Designing a minibinder against a DUF4760 domain-containing protein

The chemical problem at this site is that greasy side chains, polar groups and exposed backbone lie side by side, so a binder has to bury the first without stranding the others away from water. The target was a DUF4760 domain-containing protein from Pseudomonadota. All structures and outcomes here were computed, not measured.

Target: MPEWKDLLAALASLAASFAGAWAAFALESRRRKREEEGKSIGAANRAIYTVFTLWNVLEQYRKEVLEPFRGKPDAWLNLAANPTIPVGDSKFQAGDLQFLLQTTHANIFATLLLEEQRFGLAIDLIRSRSSLVLEEVFPAMAAAGIGVGQPMHQAHVEQALGIDVTHKLKQLTVAIYTNVDEDLVSLRTTYEQFRKVLQELYPKQKFLQVEFQVVPQ

Starting binder: MIIDLGPFINNKRQKALQELFEAHFELIQALKELIDNDLSKDERKAILKKIKELQEKINKIKEFLKEIDKQ

The two are predicted to dock like this:
């Protein structure tokens, strides 16, 4: 059965759907070593896939939501409010990183967990802006008669929202751009550091490899 | 400055974005299942079929978004 070819086809399809990132599952022979070493290798691959997942969720958001308005003066208002970005179990599985604590590389354990926290904060910012739009911006615009498809002066929209809501919306928009951009960089950097640690710990083992490419808009 | 509120109030666009993010995450989870588990031949084939169907759905949604953004 050509399972390898089917896996390659699936990974190629995934790359076509994502903004240039894909997971290439290198030929990974399941070596029959001690059971404990095999568990650590599996845990490491799951952890790599977690980093890949965090990056892809944010990259999809950057590509589809942030890039169309990047640098535009109306981004603070017109950035899409999507409060249900699915994140599921976008976190490291319990125990998957524990093998690192028994090594001289315990610092990468903390770095991986920090990336999980940074991801959560970026998602929280996105959800906060979305809630502000749904709960305060839409009602204020409706009360002012805005939203029937007419072009509007920005000052008129700002007057309808009031200074506090306008300020919050602009601040959240800037914070979202900043945090998503920074997290995409730090996730890639952390992935590279983690792979170096894994190569030092298991020099003959091939691990899941991810290529991080940003597709220009 | 005069701004166009069309993107802001376009419910079809917002719904399509939501569907895109959901399909994209389902694709990530399907790939995880393919990587994480010892699968029978039939299970692997079913997951690969699901992945292909999700890819087609994502592409259709992206095409729909492009058409909306042209307007």
């Amino acid at each position: 059965m050509p399972e390898w070819k089917d896996l390659l086809a699936a990974l190629a399809s995934l790359a076509a759907s994502f903004a240039g990132a894909w997971a290439a599952f290198a030929l990974e022979s399941r070596r029959r070593k001690r059971e404990e070493e095999g568990k650590s290798i599996g845990a490491a691959n799951r952890a790599i896939y977690t980093v890949f997942t965090l990056w892809n969720v944010l990259e999809q958001y950057r590509k589809e939501v942030l890039e169309p308005f990047r640098g535009k003066p109306d981004a603070w208002l017109n950035l899409a409010a999507n409060p249900t970005i699915p994140v599921g179990d976008s976190k490291f599985q319990a125990g998957d990183l524990q093998f690192l604590l028994q090594t001289t590389h315990a610092n990468i354990f903390a770095t991986l967990l920090l990336e999980e926290q940074r991801f959560g904060l970026a998602i929280d910012l996105i959800r906060s802006r979305s809630s502000l739009v749904l709960e305060e911006v839409f009602p204020a615009m409706a009360a002012a008669g805005i939203g029937v498809g007419q072009p509007m002066h920005q000052a008129h929209v700002e007057q309808a929202l009031g200074i506090d809501v306008t300020h919050k919306l602009k601040q959240l928009t800037v914070a979202i751009y900043t945090n998503v951009d920074e997290d995409l960089v730090s996730l890639r950097t952390t992935y590279e550091q983690f792979r170096k640690v894994l190569q030092e710990l298991y020099p003959k083992q091939k691990f899941l490899q991810v290529e991080f490419q940003v597709v220009p808009q | 400055m005069i701004i166009d509120l069309g993107p802001f109030i376009n419910n079809k666009r917002q719904k399509a974005l939501q569907e895109l993010f959901e399909a994209h995450f389902e694709l990530i989870q399907a790939l995880k299942e393919l990587i994480d588990n010892d699968l029978s031949k039939d299970e692997r084939k079913a997951i690969l079929k699901k992945i292909k169907e999700l890819q087609e759905k994502i592409n259709k949604i992206k095409e729909f978004l492009k058409e909306i953004d042209k307007q």

The 71-residue binder had a short strand, a loop and two helices. Each design was made from the best so far, the template, and its mutations were kept only if it did better. Mutated residues are always the binder's, and their contact partners are the target's unless stated otherwise.

The first design changed Leu5 to Val, Phe8 to His and Arg44 to Glu. Both loop residues had touched target Leu77 and Met141, while Arg44 paired with Glu3. Predicted affinity showed no real departure from the template. Val5 gained backbone hydrogen bonds with Gly149 and Gln150, and His8 bonded to the Leu77 backbone, perhaps offsetting lost packing.

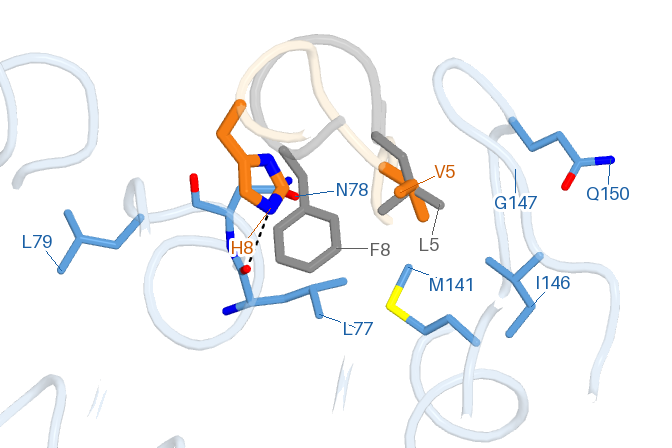
Leu5 to Val and Phe8 to His near target Leu77 and Met141, with old side chains gray, new ones orange and target residues blue. Each close-up shows one of several predicted models, with close polar atoms joined by dashes; a bond that most other predictions lack is treated as absent in the text.

Next came Ile3 to Glu, Leu34 to Ile and Ile35 to Tyr. Strand residue Ile3 had lain against target Asp74 and Gln154, Leu34 against Leu7, and Ile35 against Phe25 and Tyr49. This variant was predicted to bind less strongly. The strand lost its backbone bonds to Met152 and Gln154, possibly because Asp74 repelled the new carboxylate.

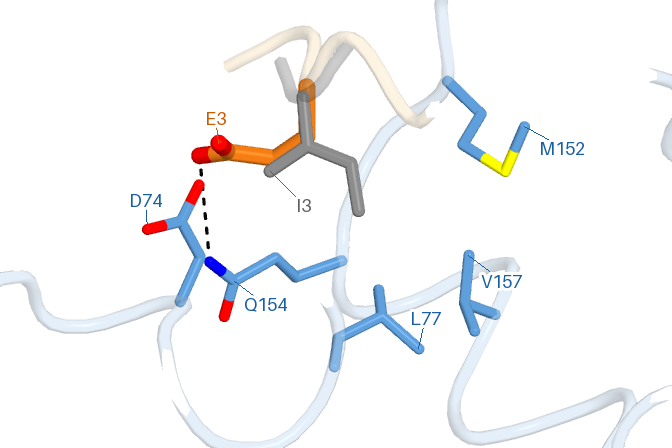
Ile3 to Glu near target Asp74 and Met152.

Ile3 to Phe was paired with Phe21 to Gln, replacing a first-helix ring that contacted target Tyr61, Val65 and Pro86. The modelled binder ended up weaker. Phe3 reached Trp76 and Gln21 bonded to Asn82, but an amide probably could not replace the ring's broad packing.

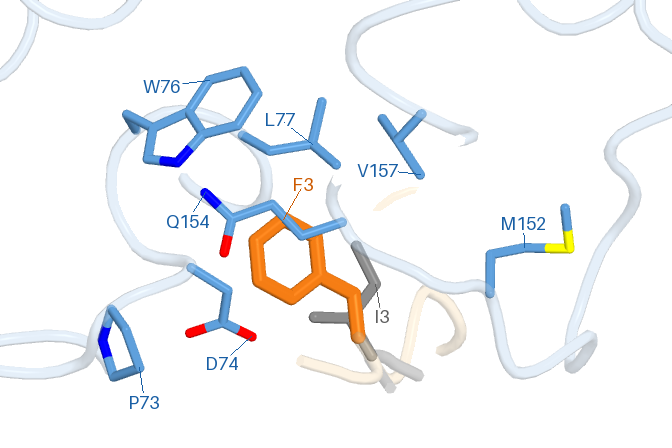
Ile3 to Phe near target Trp76 and Leu77.

Ile2 to His, Phe25 to Leu and Asp36 to Glu altered residues resting on target Pro151, Val57 and Arg46, respectively. The computed call was unfavorable. His2 kept its neighbors, but Leu25 lost Val57 and Glu36 only grazed Arg46, suggesting a looser first helix.

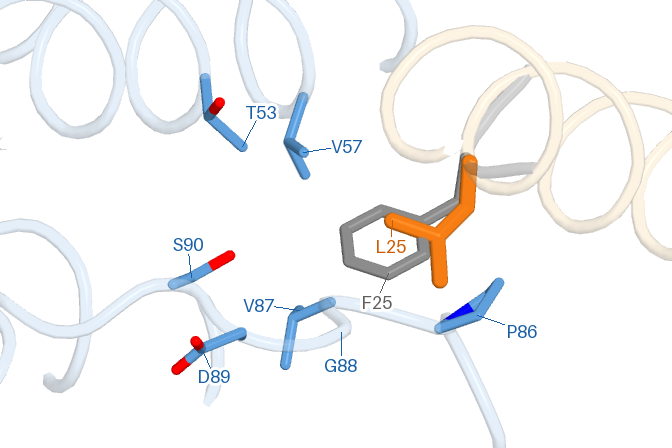
Phe25 to Leu near target Val57 and Pro86.

Phe8 to Met, Phe21 to Arg and Glu22 to Ala replaced the rings on target Leu77 and Tyr61, plus a glutamate skimming Pro86. Predicted affinity declined sharply. No reliable complex emerged, so it is only a guess that charge at position 21 was costly.

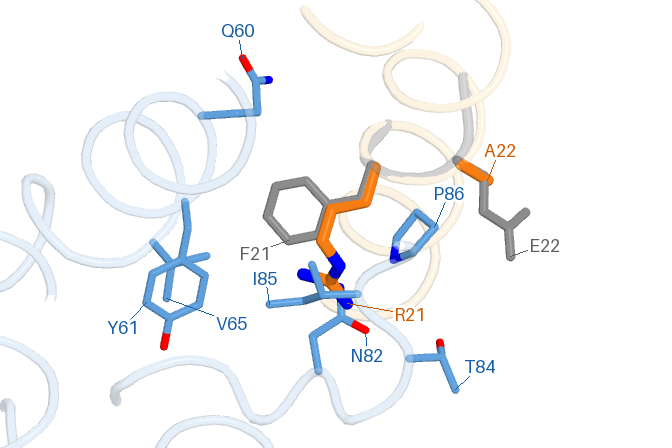
Phe21 to Arg and Glu22 to Ala, overlaid on the template's pose near target Tyr61 and Pro86.

Arg13 to Asn, Leu20 to His and His24 to Leu all fell in the first helix. Arg13 had been peripheral, Leu20 touched target Glu64, and His24 met Phe18, Asn56 and Gln60. This variant seemed, by prediction, to bind far less strongly. Its placement was too uncertain for contacts to explain why.

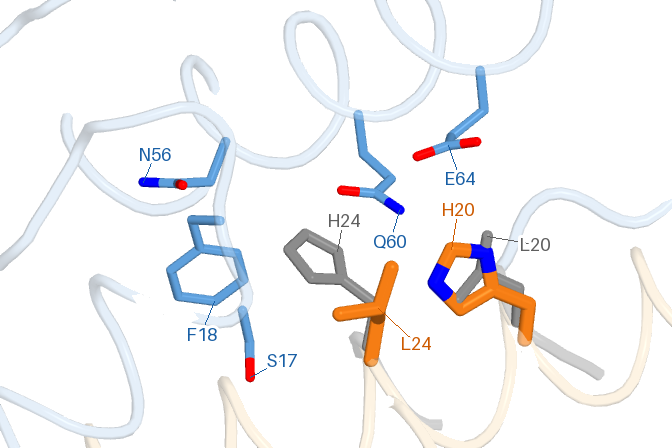
His24 to Leu and Leu20 to His, overlaid on the template's pose near target Asn56 and Glu64.

Ile28 to Leu, Leu31 to Thr and Asp36 to Glu followed. Ile28 had touched target Tyr49 and Thr53, Leu31 had met Leu11, Leu14 and Tyr49, and Asp36 lay against Arg46. The result was a stronger predicted binder, which became the template. Leu28 now reached Phe52 and Asn56, while Thr31 kept only Tyr49 and Glu36 stayed on Arg46. Leucine, branching farther from the backbone, may have fitted better.

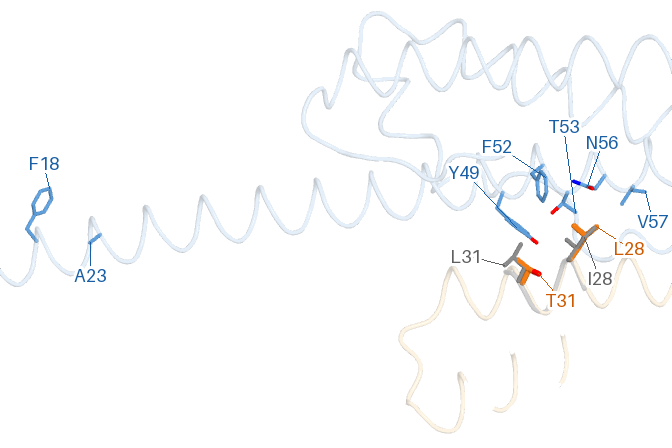
Ile28 to Leu and Leu31 to Thr near target Tyr49 and Phe52.

Glu22 to Met, His24 to Gly and Lys32 to Trp changed residues beside target Pro86, Asn56 and Tyr49, respectively. The predicted effect was unfavorable. Met22 settled against Pro86 and Trp32 added Arg46, but glycine abandoned Asn56 and Gln60 and may also have destabilized the helix.

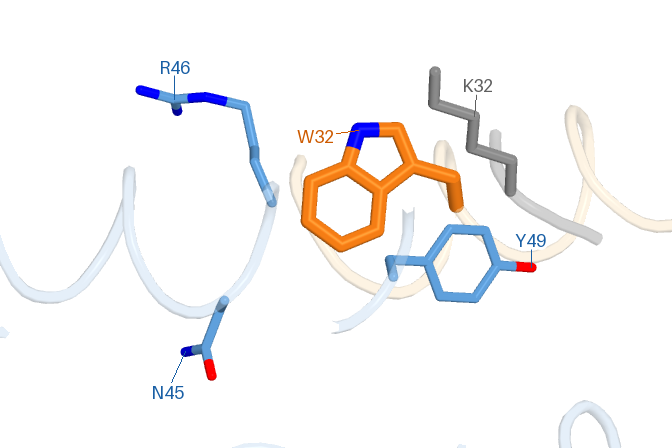
Lys32 to Trp near target Arg46 and Tyr49.

Ile3 to His, Ile9 to Val and Leu20 to Ile involved contacts with target Asp74, Val148 and Glu64, in that order. Computed affinity fell below the template's. Val9 added Phe138, but His3 retained only its backbone bond and Ile20 hardly reached Glu64, so lost packing plausibly outweighed the gain.

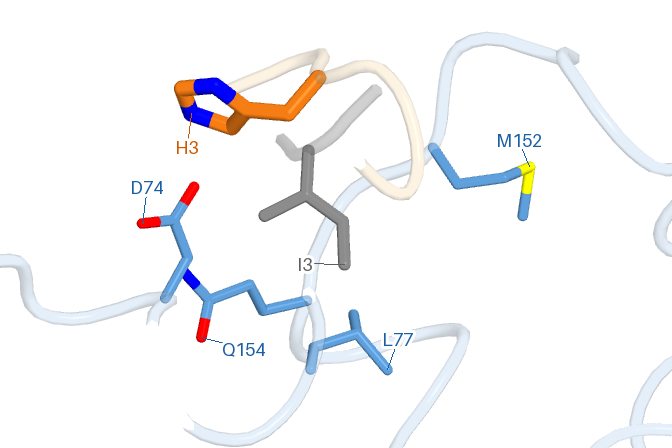
Ile3 to His near target Asp74 and Met152.

Another design combined Met1 to Phe, Phe25 to His and Leu28 to Arg, at residues touching target Pro73, the Pro86 loop and Phe52. It was expected to bind about as strongly as the template. His25 kept only Pro86, while Arg28 hydrogen-bonded to Asn56, perhaps an even trade.

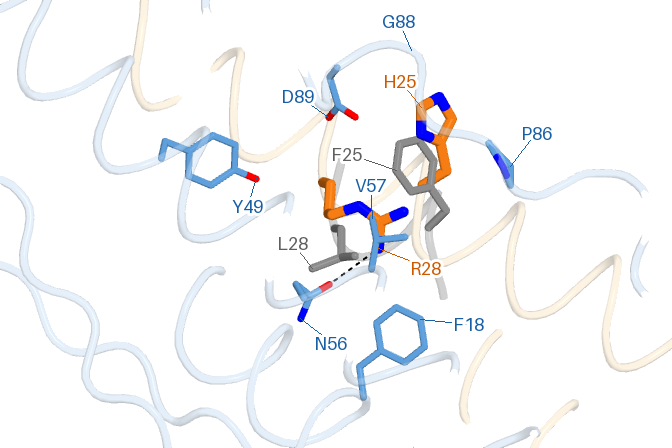
Leu28 to Arg and Phe25 to His near target Asn56 and Pro86.

Gln14 to Asp, Leu48 to Ile and Asp69 to Tyr changed helical positions with little or no target contact. The binder came out stronger in the prediction and became the template. Tyr69, near the second helix's end, lay against target Pro68 and bonded to the Glu64 backbone. That foothold was the likeliest cause, since the other two remained marginal.

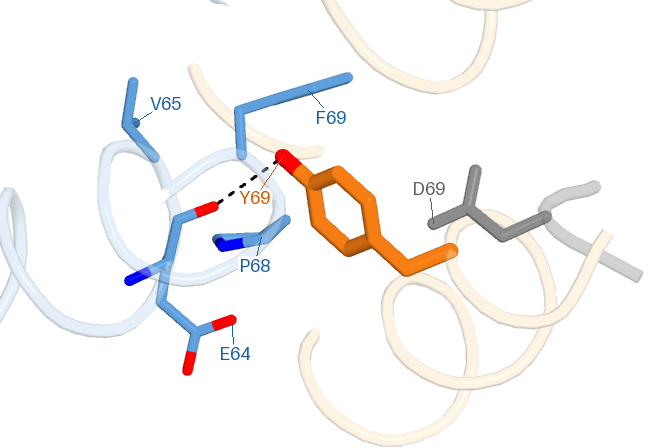
Asp69 to Tyr near target Glu64 and Pro68.

Gly6 to Ser and Lys41 to Ser altered a loop residue brushing target Gly149 and a helical one with no lasting partner. The computed verdict was neutral. Neither serine found a new contact, which probably explains it.

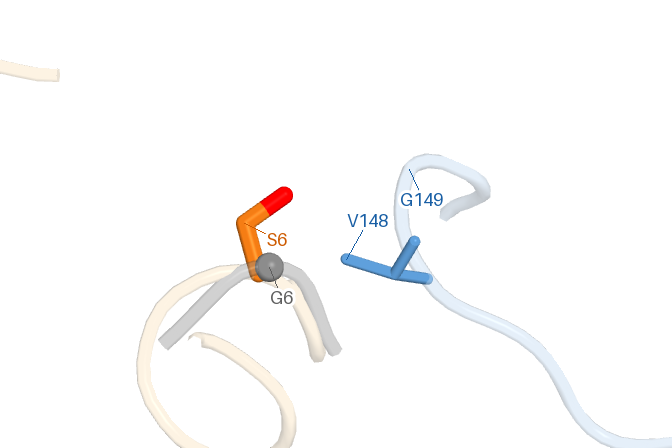
Gly6 to Ser near target Val148 and Gly149.

Ile3 to Val, Lys52 to Ser and Tyr69 to Phe came next. Ile3 had touched target Leu77, Lys52 nothing steadily, and Tyr69 Glu64 and Pro68. Predicted affinity declined. Val3 lost Leu77, and Phe69, lacking the hydroxyl, lost the Glu64 bond. Either could have mattered.

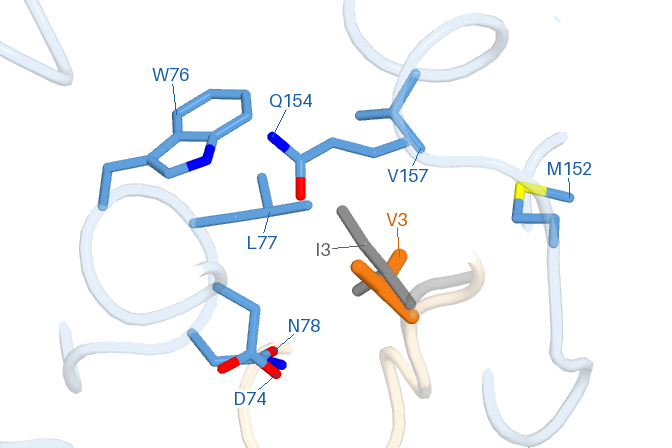
Ile3 to Val near target Asp74 and Leu77.

His24 to Asn and Gln55 to Ala replaced a ring against target Asn56 and Gln60 and an unengaged second-helix residue. The variant was predicted to bind more strongly and became the template. Asn24 hydrogen-bonded to Asn56 and Ala55 nestled against Ser13, so amide pairing, closer packing or both may have helped.

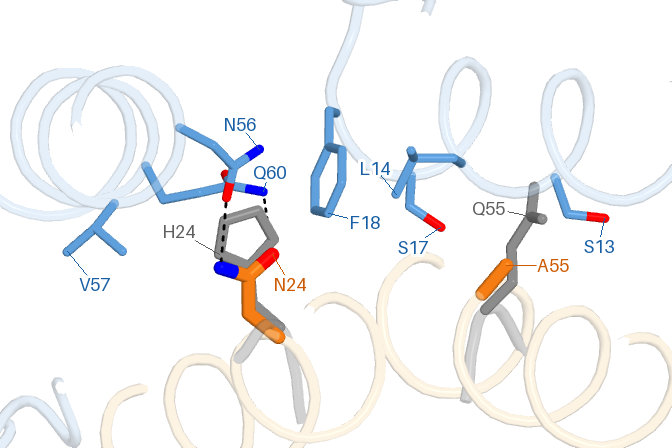
His24 to Asn and Gln55 to Ala near target Asn56 and Ser13.

Gln18 to Leu, Asn24 to Leu and Ala55 to Asn changed residues bonded to the target's Thr84 backbone and Asn56, plus the Ser13 contact. The modelled binder ended up far weaker. All those interactions vanished, although Leu18 still touched Thr84 and Leu24 met Val57 and Gln60. Hydrocarbon apparently made a poor substitute for polar partners.

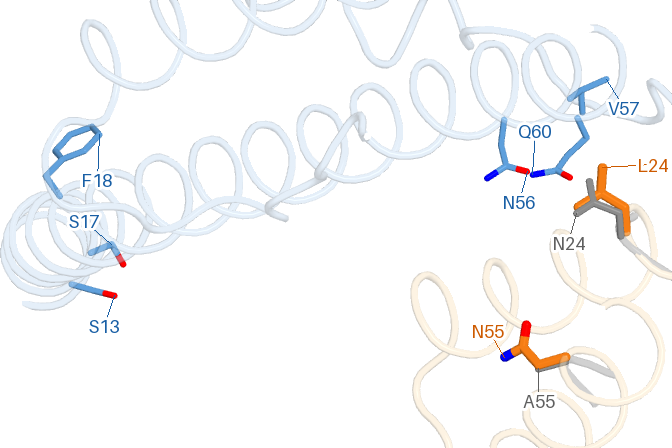
Asn24 to Leu and Ala55 to Asn near target Asn56 and Ser13.

Ile3 to Thr, Phe8 to Tyr and Phe21 to Tyr put hydroxyls at positions touching target Trp76, Phe138 and Tyr61, respectively. The predicted effect was strongly unfavorable. Thr3 bonded to Asp74 but lost Trp76 and Leu77, Tyr21 lost Tyr61, and Tyr8 kept its packing. Stripping water from the hydroxyls may have added to the cost.

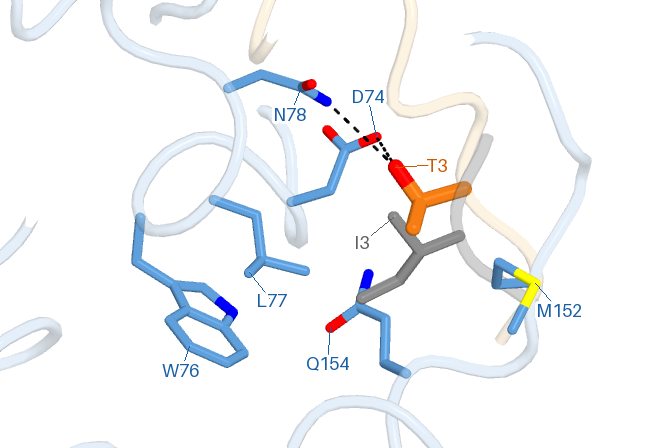
Ile3 to Thr near target Asp74 and Trp76.

Ile2 to Asp, Ile3 to Phe and Leu28 to Met changed residues on the target's Pro151 strand, Trp76 and Phe52. Computed affinity dropped from the template's. Asp2 held only His153, Phe3 had no stable partner, and Met28 left Phe52 for Phe18, Thr53 and Val57. A loosened binder strand was a plausible cause.

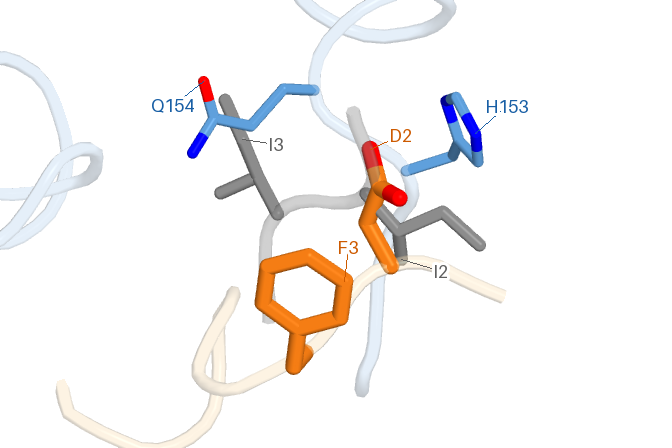
Ile3 to Phe and Ile2 to Asp near target His153 and Gln154, with the old binder overlaid on the new pose.

The overall best design carried Gln14 to Asp, His24 to Asn, Ile28 to Leu, Leu31 to Thr, Asp36 to Glu, Leu48 to Ile, Gln55 to Ala and Asp69 to Tyr. It was predicted to bind far better than the start, with a confidently modelled interface.

Final binder: MIIDLGPFINNKRDKALQELFEANFELLQATKELIENDLSKDERKAIIKKIKELAEKINKIKEFLKEIYKQ

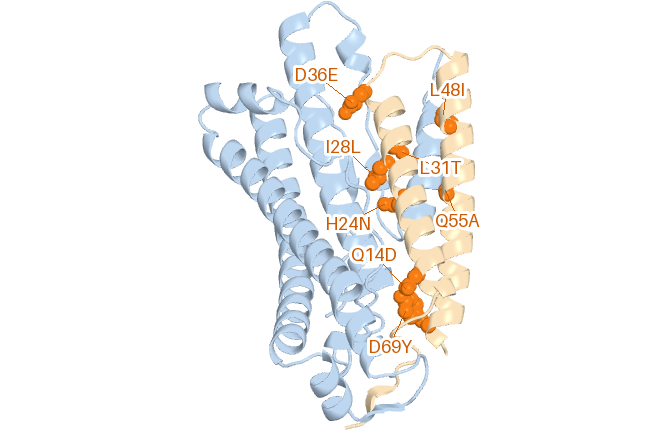
The final complex, with target pale blue, binder pale orange and mutated side chains as orange spheres.

Because mutations came in groups, individual preferences remain inferences. The predictions favor a hydrophobic binder strand, with Ile2 and Ile3, whose backbone pairs with target Met152. Along the first helix they favor Phe21 against target Tyr61, Gln18 and Asn24 as polar partners for target Thr84 and Asn56, and Leu28 against target Phe52. On the second they favor a small Ala55 by target Ser13 and a Tyr69 hydroxyl reaching the target's Glu64 backbone. Binder Phe8 and Phe25 packed broadly, though each gave way to histidine in a neutral design. The changes to avoid, on these predictions, are replacing Ile2, Ile3 or Phe21 and putting leucine or glycine at position 24, since every design that did so fared worse.